The target is a secreted protein from Streptomyces.

Target sequence: MNRLRRTMTAALALAAVLAATGAEQGGCAPATDDKGRVTGDRGSACLFVPHIPFVEAGRLTGRVDQTCYEAVLESTVTVTLEKKTPGGWQEVAREQYAKAPALRVTKSRTVTTACVPGAYRTRYYATVQALKEPDGMADKGGAFTGPQVIGKEQCP

Starting minibinder sequence: QKMSEEELKAKAKEFMEKAKKAKSSEEIKQLARDTLLEIFPNFDPELADLFSDAIAKMAPKSLPKGEELAYKSFRVANDQND

Predicted complex (target, then binder):
């Protein structure tokens, strides 16, 4: 594993700490490897770091930071906010980003919705086609954060 | 201003017509780099080099794949255009 994988494994471990109960305990993120990285071993051009939900400017927000260390031909990232319900996790917001980022520039991919108290998590799913494998299959994967409680006092 | 998908495809087709007449992979690379930076003057020169090198390797192997790669390269540059 190169420096990108080692360094970004630590960043994905922050997501895995929150999603460790999901990804490691029950395969809640089957589209990623056991380190929470986007699938596609040595071919993975990008690192994705999901953040627990937060409130920004009065809106509930989910965020995934994307940094690509190799030239990318195509990239899609779907970011969702999910609310904990008695029946499981319910999607409450979704946003998709389809533009390849500049080399080594971190781009925040966000989704926002009305601030309603509850327990939430950020989920993402991504596909990445690296330039060096222009005929190859896109690398695919996703992960989610552990739950974050948003209280009434956080919603104006 | 951003180019449309139709304009990007047209530019890729136009590029490939010129690339068919090139006498070497090095000529294709130079043509691709010049085209990228002519259309997108602020595009990252490192990416321009990487994309043009990939196009020059692909186009002699398969004209349809070369055209597709040129289109996708132009789309990346277009997406990053100010």
């Amino acid at each position: 594993m190169n420096r990108l994988r080692r360094t970004m494994t630590a960043a994905l471990a922050l997501a895995a700490v929150l999603a460790a109960t999901g990804a490691e305990q029950g395969g809640c993120a089957p589209a990623t490897d056991d380190k929470g990285r986007v699938t596609g071993d040595r071919g993975s051009a990008c690192l994705f770091v999901p953040h627990i939900p937060f409130v920004e400017a009065g809106r509930l927000t989910g965020r995934v930071d994307q940094t690509c260390y190799e030239a990318v031909l195509e990239s899609t990232v779907t970011v969702t906010l999910e609310k904990k319900t008695p029946g499981g996790w319910q999607e409450v917001a979704r946003e998709q980003y389809a533009k390849a980022p500049a080399l080594r520039v971190t781009k925040s991919r966000t989704v926002t919705t009305a601030c309603v108290p509850g327990a939430y998590r950020t989920r993402y799913y991504a596909t990445v086609q690296a330039l060096k494998e222009p005929d190859g299959m896109a690398d695919k994967g996703g992960a989610f954060t552990g739950p974050q409680v948003i209280g009434k006092e956080q919603c104006p | 201003q951003k180019m449309s998908e139709e304009e990007l495809k047209a530019k890729a087709k136009e590029f490939m017509e010129k690339a068919k007449k090139a006498k070497s992979s090095e000529e294709i690379k130079q043509l691709a780099r010049d085209t990228l930076l002519e259309i997108f003057p602020n595009f990252d020169p490192e990416l321009a080099d990487l994309f043009s090198d990939a196009i020059a390797k692909m186009a002699p192997k398969s004209l349809p794949k070369g055209e597709e790669l040129a289109y996708k390269s132009f789309r990346v540059a277009n997406d990053q255009n100010d």

Every structure and outcome here is a model prediction, so experiments might show something different.

## Mutant 1

We begin with L47→Y/F51→W, in the binder's third helix. L47 rests against target A71 and L103, and F51 against target L131.

The call is far worse predicted binding, so the starting design remains our reference, the best design so far. The mutant has no reliable pose to inspect. Both side chains grow and gain a polar group, which may suit this hydrophobic patch poorly.

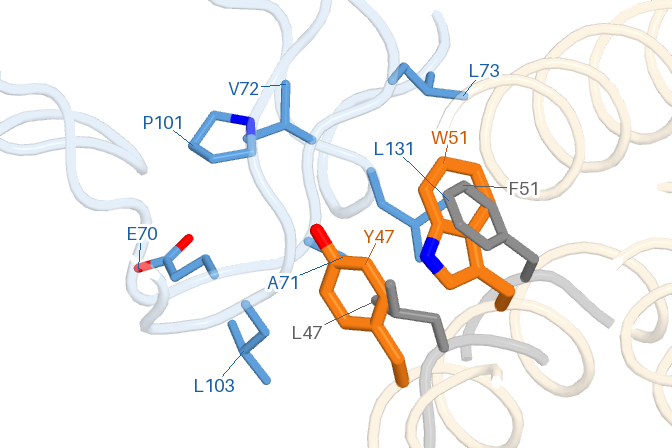
L47→Y/F51→W, with old side chains gray, new ones orange, and target E70, A71, V72, L73, P101, L103 and L131 blue. Throughout, dashed lines are the polar contacts of just the one model drawn; a bond that most other predictions lack is treated as absent in the text.

## Mutant 2

Next comes F51→L/S73→K. F51 contacts target L131, while S73, in the binder's fourth helix, grazes target L73.

For this binder, predicted association is strongly disfavored relative to the reference. No dependable placement emerges. Leucine may fill less space than the ring did, or lysine may bring charge too near a nonpolar surface.

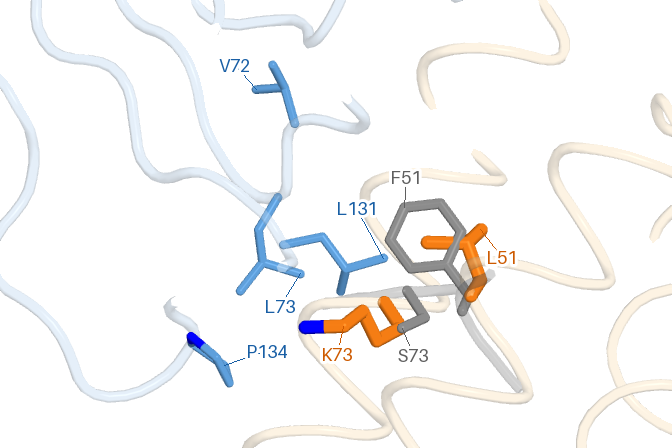
F51→L/S73→K overlaid on the reference pose, with target V72, L73, L131 and P134.

## Mutant 3

Now take M58→K/K72→R. M58 brushes target P134 and D135, while K72 lies against target L73 and forms a salt bridge with target E74.

Relative to the reference, the pair strengthens the modelled association, and we carry both forward. K58 takes over a salt bridge to target D135 from binder K65. R72 keeps lysine's contacts and adds hydrogen bonds to target Q129 and the backbone of target P134, while binder F51 gains contact with target L73. Arginine's broad, charged tip can engage several partners at once, which plausibly helps, though either substitution could account for the gain.

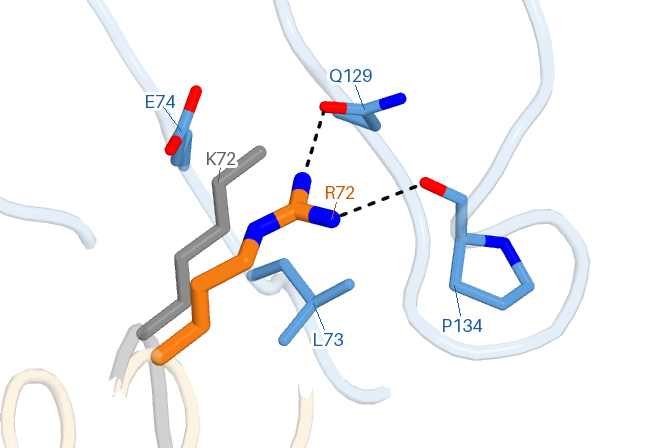
K72→R with target L73, E74, Q129 and P134.

## Mutant 4

Consider L47→E/Q80→L. L47 touches target A71 and L103. Q80 sits against target A102 and hydrogen-bonds to the backbone of target P101.

With these substitutions, predicted binding comes out stronger, and this becomes the reference. E47 still touches target L103 and now hydrogen-bonds to its backbone. L80 keeps the contact with target A102 but gives up the hydrogen bond. Binder E46 loses its packing against target L103, as does binder F51 against target L73. Perhaps the new backbone bond, or leucine's nonpolar match with alanine, outweighs those losses.

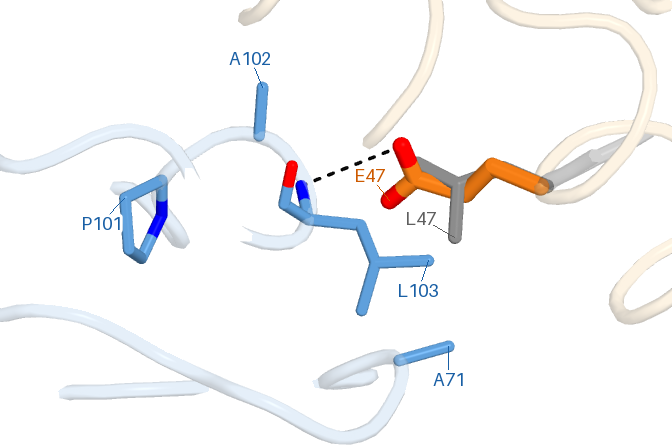
L47→E with target A71, P101, A102 and L103.

## Mutant 5

A54→G/A59→V alters the third helix. A54 nestles against target L131, and A59 has no lasting target contact.

According to the prediction, the binder becomes far worse at holding the target. G54 hardly reaches target L131, and V59 makes no steady contact. Binder K58 trades its salt bridge with target D135 for contacts with target K132 and P134. Glycine may cost both packing and helix stability, although valine also tends to suit helices poorly.

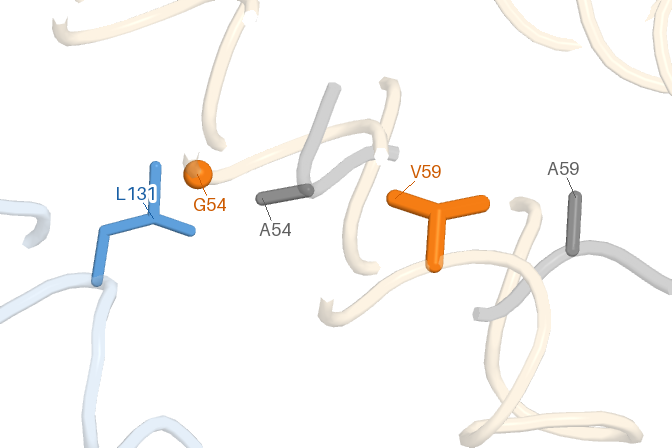
A54→G/A59→V with target L131.

## Mutant 6

In F51→L/E68→D, the original phenylalanine lies against target A71 and L131, and the glutamate has no regular target partner.

Within the binder, this change sharply decreases predicted affinity. The pose is uncertain. Losing the ring could loosen the hydrophobic contact, while aspartate could weaken the fourth helix.

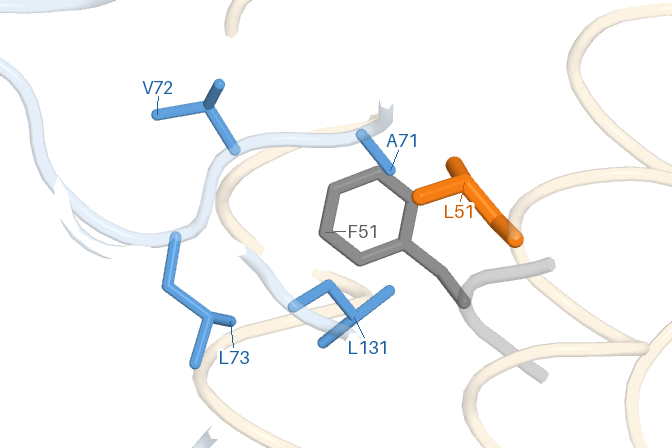
F51→L with target A71, V72, L73 and L131.

## Mutant 7

We turn to A54→Y/K65→L. A54 meets target L131, and K65 now only skims target D135.

Here the call is much weaker predicted binding, with no trustworthy pose. Tyrosine may be too large for alanine's space. Alongside the glycine mutant, that suggests a narrow size preference, though neither substitution is tested alone.

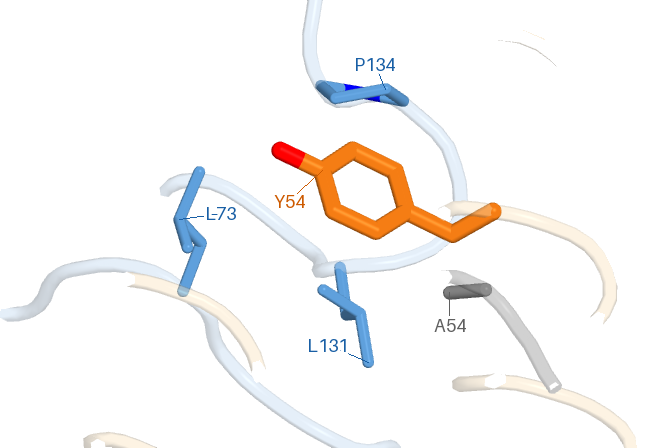
A54→Y with target L73, L131 and P134.

## Mutant 8

F51→L/S73→A replaces the ring against target A71 and L131, and the serine that grazes target L73.

For the binder carrying this pair, computed association is heavily disfavored relative to the reference. Its contacts cannot be read reliably. F51→L has now fared poorly with different partners, so suspicion falls on the missing ring.

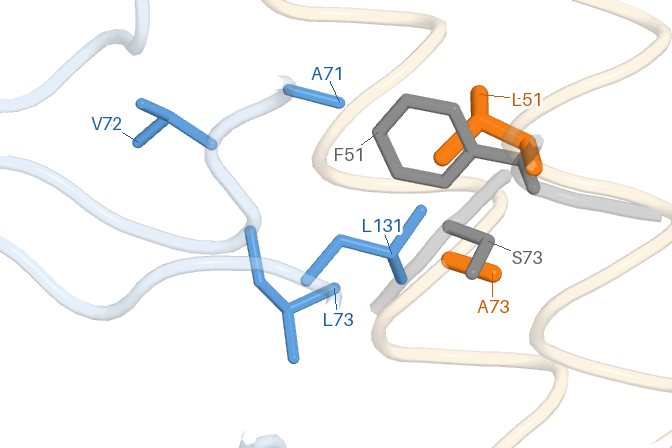
F51→L/S73→A overlaid on the reference pose, with target A71, V72, L73 and L131.

## Mutant 9

Next is E46→D/K65→N. E46 forms a salt bridge with target R104, and K65 lightly touches target D135.

Relative to the reference, predicted association weakens greatly, and no clear pose emerges. Aspartate keeps the charge but is a carbon shorter, so it may struggle to reach target R104. Binder K65 could also matter more than its light contact suggests.

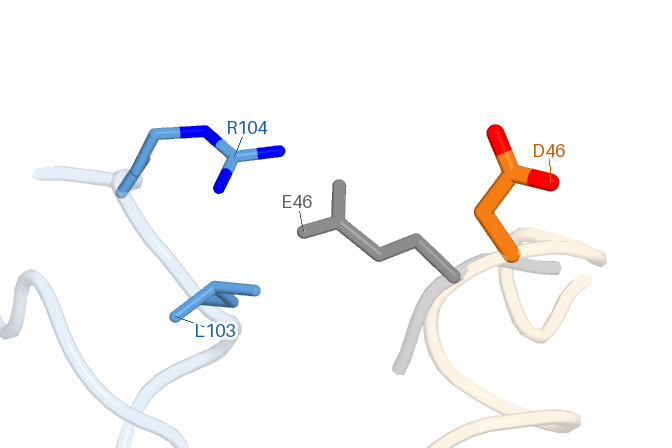
E46→D overlaid on the reference pose, with target L103 and R104.

## Mutant 10

Now look at E47→F/L69→W. E47 touches target L103 and hydrogen-bonds to its backbone, while L69 leans on target L73.

With this pair, modelled binding comes out far weaker than for the reference. The arrangement is unresolved, but phenylalanine cannot make glutamate's side-chain hydrogen bond, and tryptophan may crowd target L73.

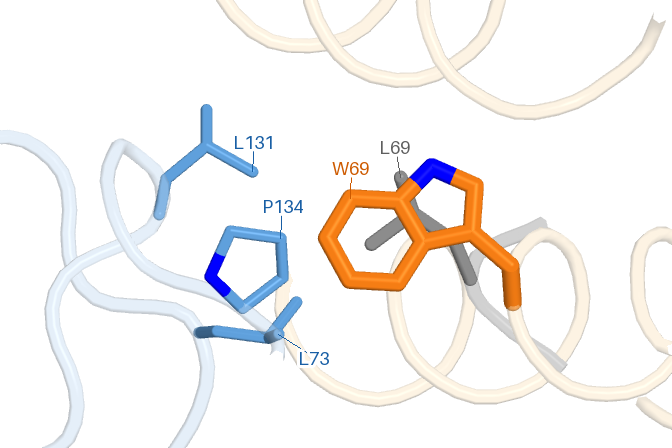
L69→W overlaid on the reference pose, with target L73, L131 and P134.

## Mutant 11

T35→A/P60→G changes the binder's second and third helices. Neither original residue keeps contact with the target.

According to the prediction, the binder becomes better at holding the target, and both substitutions join the reference. Neither new residue makes steady contact either, so the contacts don't explain the gain. An effect on the binder's own fold is possible.

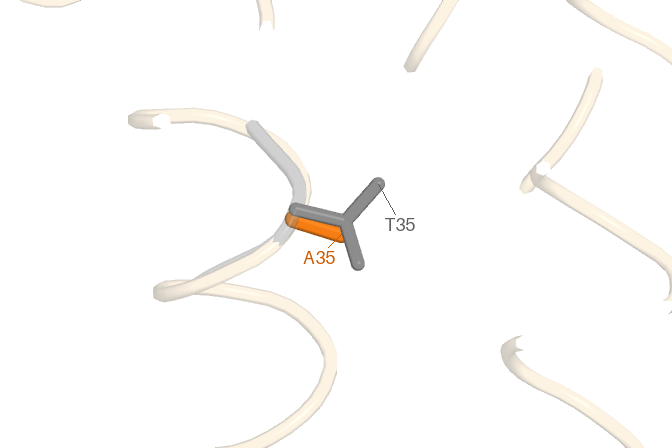
T35→A, with no target residue near enough to draw.

## Mutant 12

Take F51→L/R72→K. F51 contacts target A71 and L131. R72 rests on target L73, pairs with target E74 and hydrogen-bonds to the backbone of target P134.

This change greatly decreases the binder's expected affinity and leaves its placement uncertain. Lysine keeps the charge but may lose the backbone bond, compounding the likely cost of removing the ring.

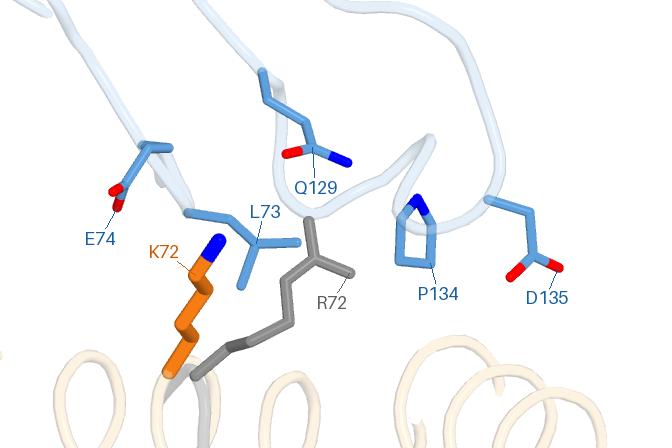
R72→K with target L73, E74, Q129, P134 and D135.

## Mutant 13

R72→D/R75→L replaces the arginines that form salt bridges with target E74. R72 also contacts target L73 and P134.

The call on predicted binding is far worse. No convincing pose appears, but charge offers a likely reason: both positive side chains are gone, and aspartate could repel target E74.

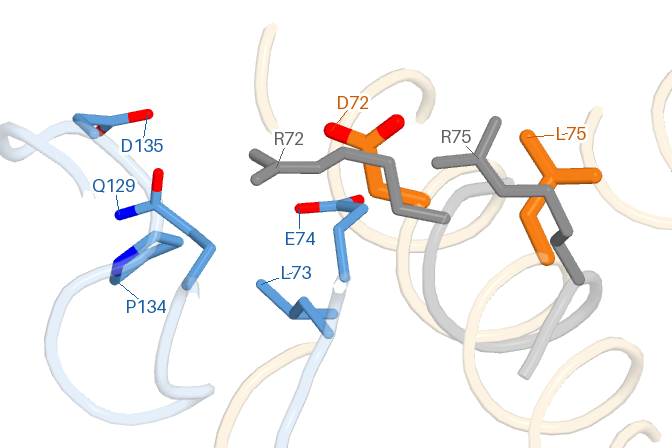
R72→D/R75→L overlaid on the reference pose, with target L73, E74, Q129, P134 and D135.

## Mutant 14

In L50→M/D79→W, the original leucine just brushes target A71, L103 and L131, and the aspartate lies against target K99.

For this binder, predicted association is disfavored relative to the reference, though less severely than in the previous mutant. M50 sits more firmly against target A71 and L103, and W79 still touches target K99, so the contacts don't explain the loss. Removing a negative charge near that lysine may contribute.

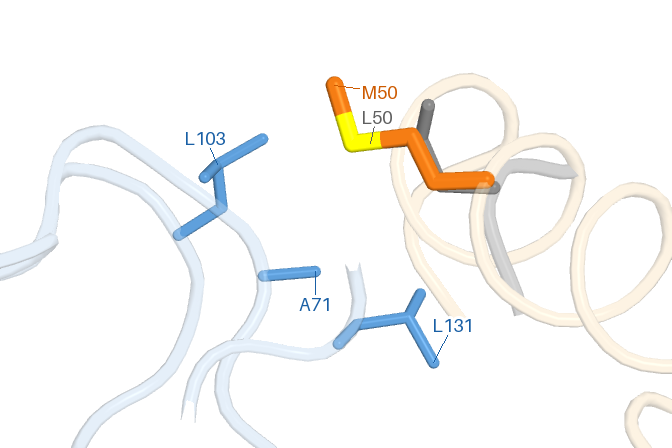
L50→M with target A71, L103 and L131.

## Mutant 15

Now we have R72→T/R75→N. Both arginines pair with target E74, and R72 also reaches target L73 and P134.

Relative to the reference, the substitutions greatly weaken computed association. There is no reliable pose, but short, neutral polar groups probably cannot replace arginine's reach and charge.

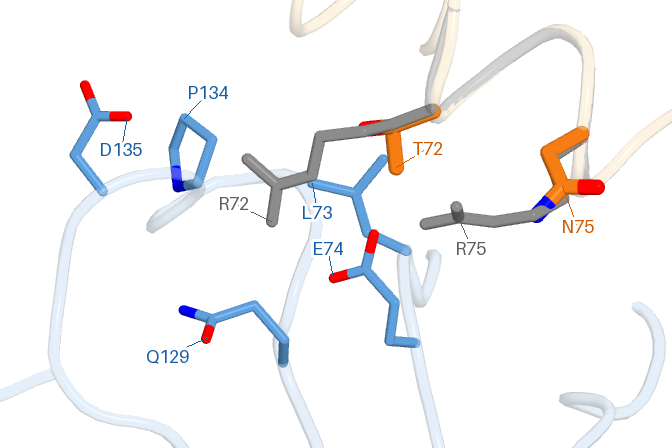
R72→T/R75→N overlaid on the reference pose, with target L73, E74, Q129, P134 and D135.

## Mutant 16

R75→N/V76→L changes neighbors in the fourth helix. R75 forms a salt bridge with target E74, and V76 sits against target L73.

With this pair, predicted binding comes out far weaker than for the reference. N75 has no lasting target contact, and L76, despite being larger, only grazes target V72 and L73. The lost salt bridge and the poorer fit may both contribute.

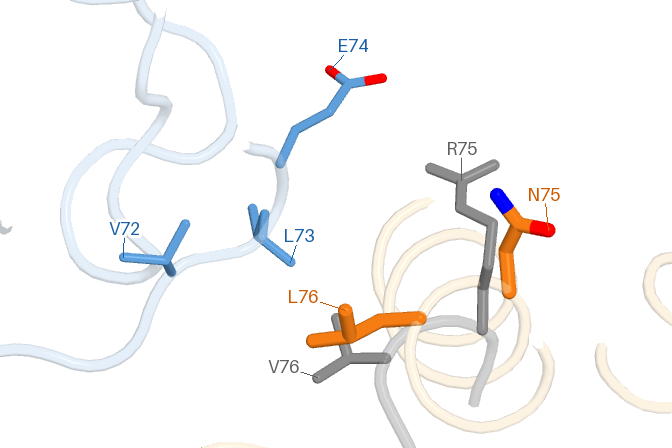
R75→N/V76→L with target V72, L73 and E74.

## Mutant 17

Consider E47→S/L69→M. E47 contacts target L103 and hydrogen-bonds to its backbone, and L69 touches target L73.

According to the prediction, the binder holds the target far less well. S47 loses the hydrogen bond and scarcely reaches target L103. M69 contacts target L73 and P134, while binder E46 and K58 gain packing against target L103 and P134, respectively. The missing bond may outweigh these additions, though methionine could carry its own cost.

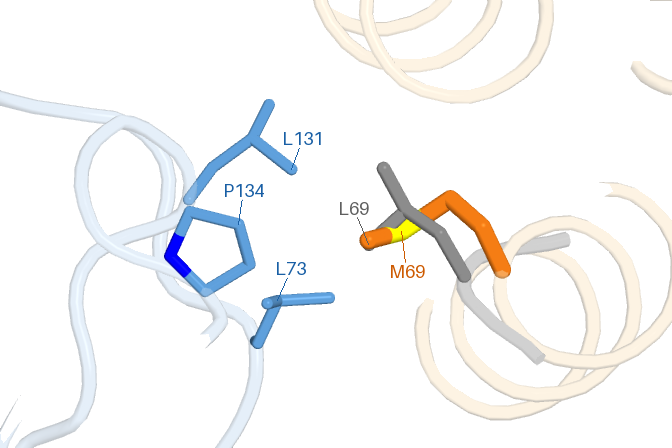
L69→M with target L73, L131 and P134.

## What the predictions favor

The best design overall is mutant 11, carrying T35→A/L47→E/M58→K/P60→G/K72→R/Q80→L. Its predicted binding is far better than the starting design's, and its interface is modelled with confidence.

Final sequence: QKMSEEELKAKAKEFMEKAKKAKSSEEIKQLARDALLEIFPNFDPEEADLFSDAIAKKAGKSLPKGEELAYRSFRVANDLND

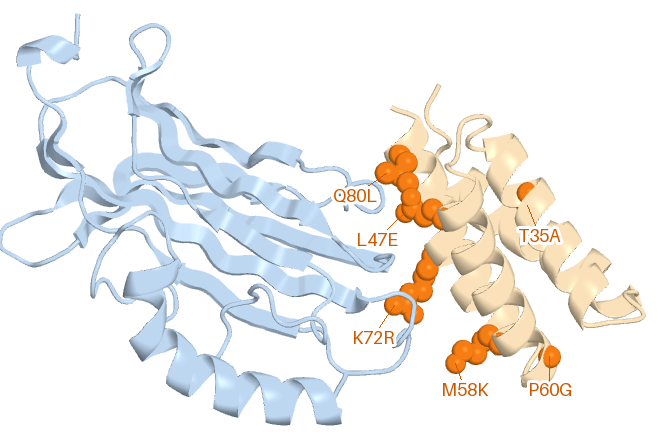
The whole final complex, with the target pale blue, the binder pale orange, and side chains that differ from the start as orange spheres.

Because substitutions come in pairs, preferences at single positions are inferences. The predictions favor a closely fitted hydrophobic center on the binder's third and fourth helices: phenylalanine at 51 against target A71 and L131, a small alanine at 54 against target L131, and leucine at 69 and valine at 76 against target L73. Leucine at 80 fits against target A102.

Around that center, they favor long, charged side chains. Binder E46 pairs with target R104, binder E47 bonds to the backbone of target L103, and binder K58 pairs with target D135. Binder R72 and R75 engage target E74, with R72 also reaching the backbone of target P134. Aspartate at 79 may be worth keeping beside target K99.

The predictions argue against replacing the binder's F51, shortening the acids at 46 and 47, removing the positive charges at 72 and 75, or using glycine at 54. They also discourage adding bulky aromatics to this interface, where a snug fit and matching charge appear to count for more than extra contact.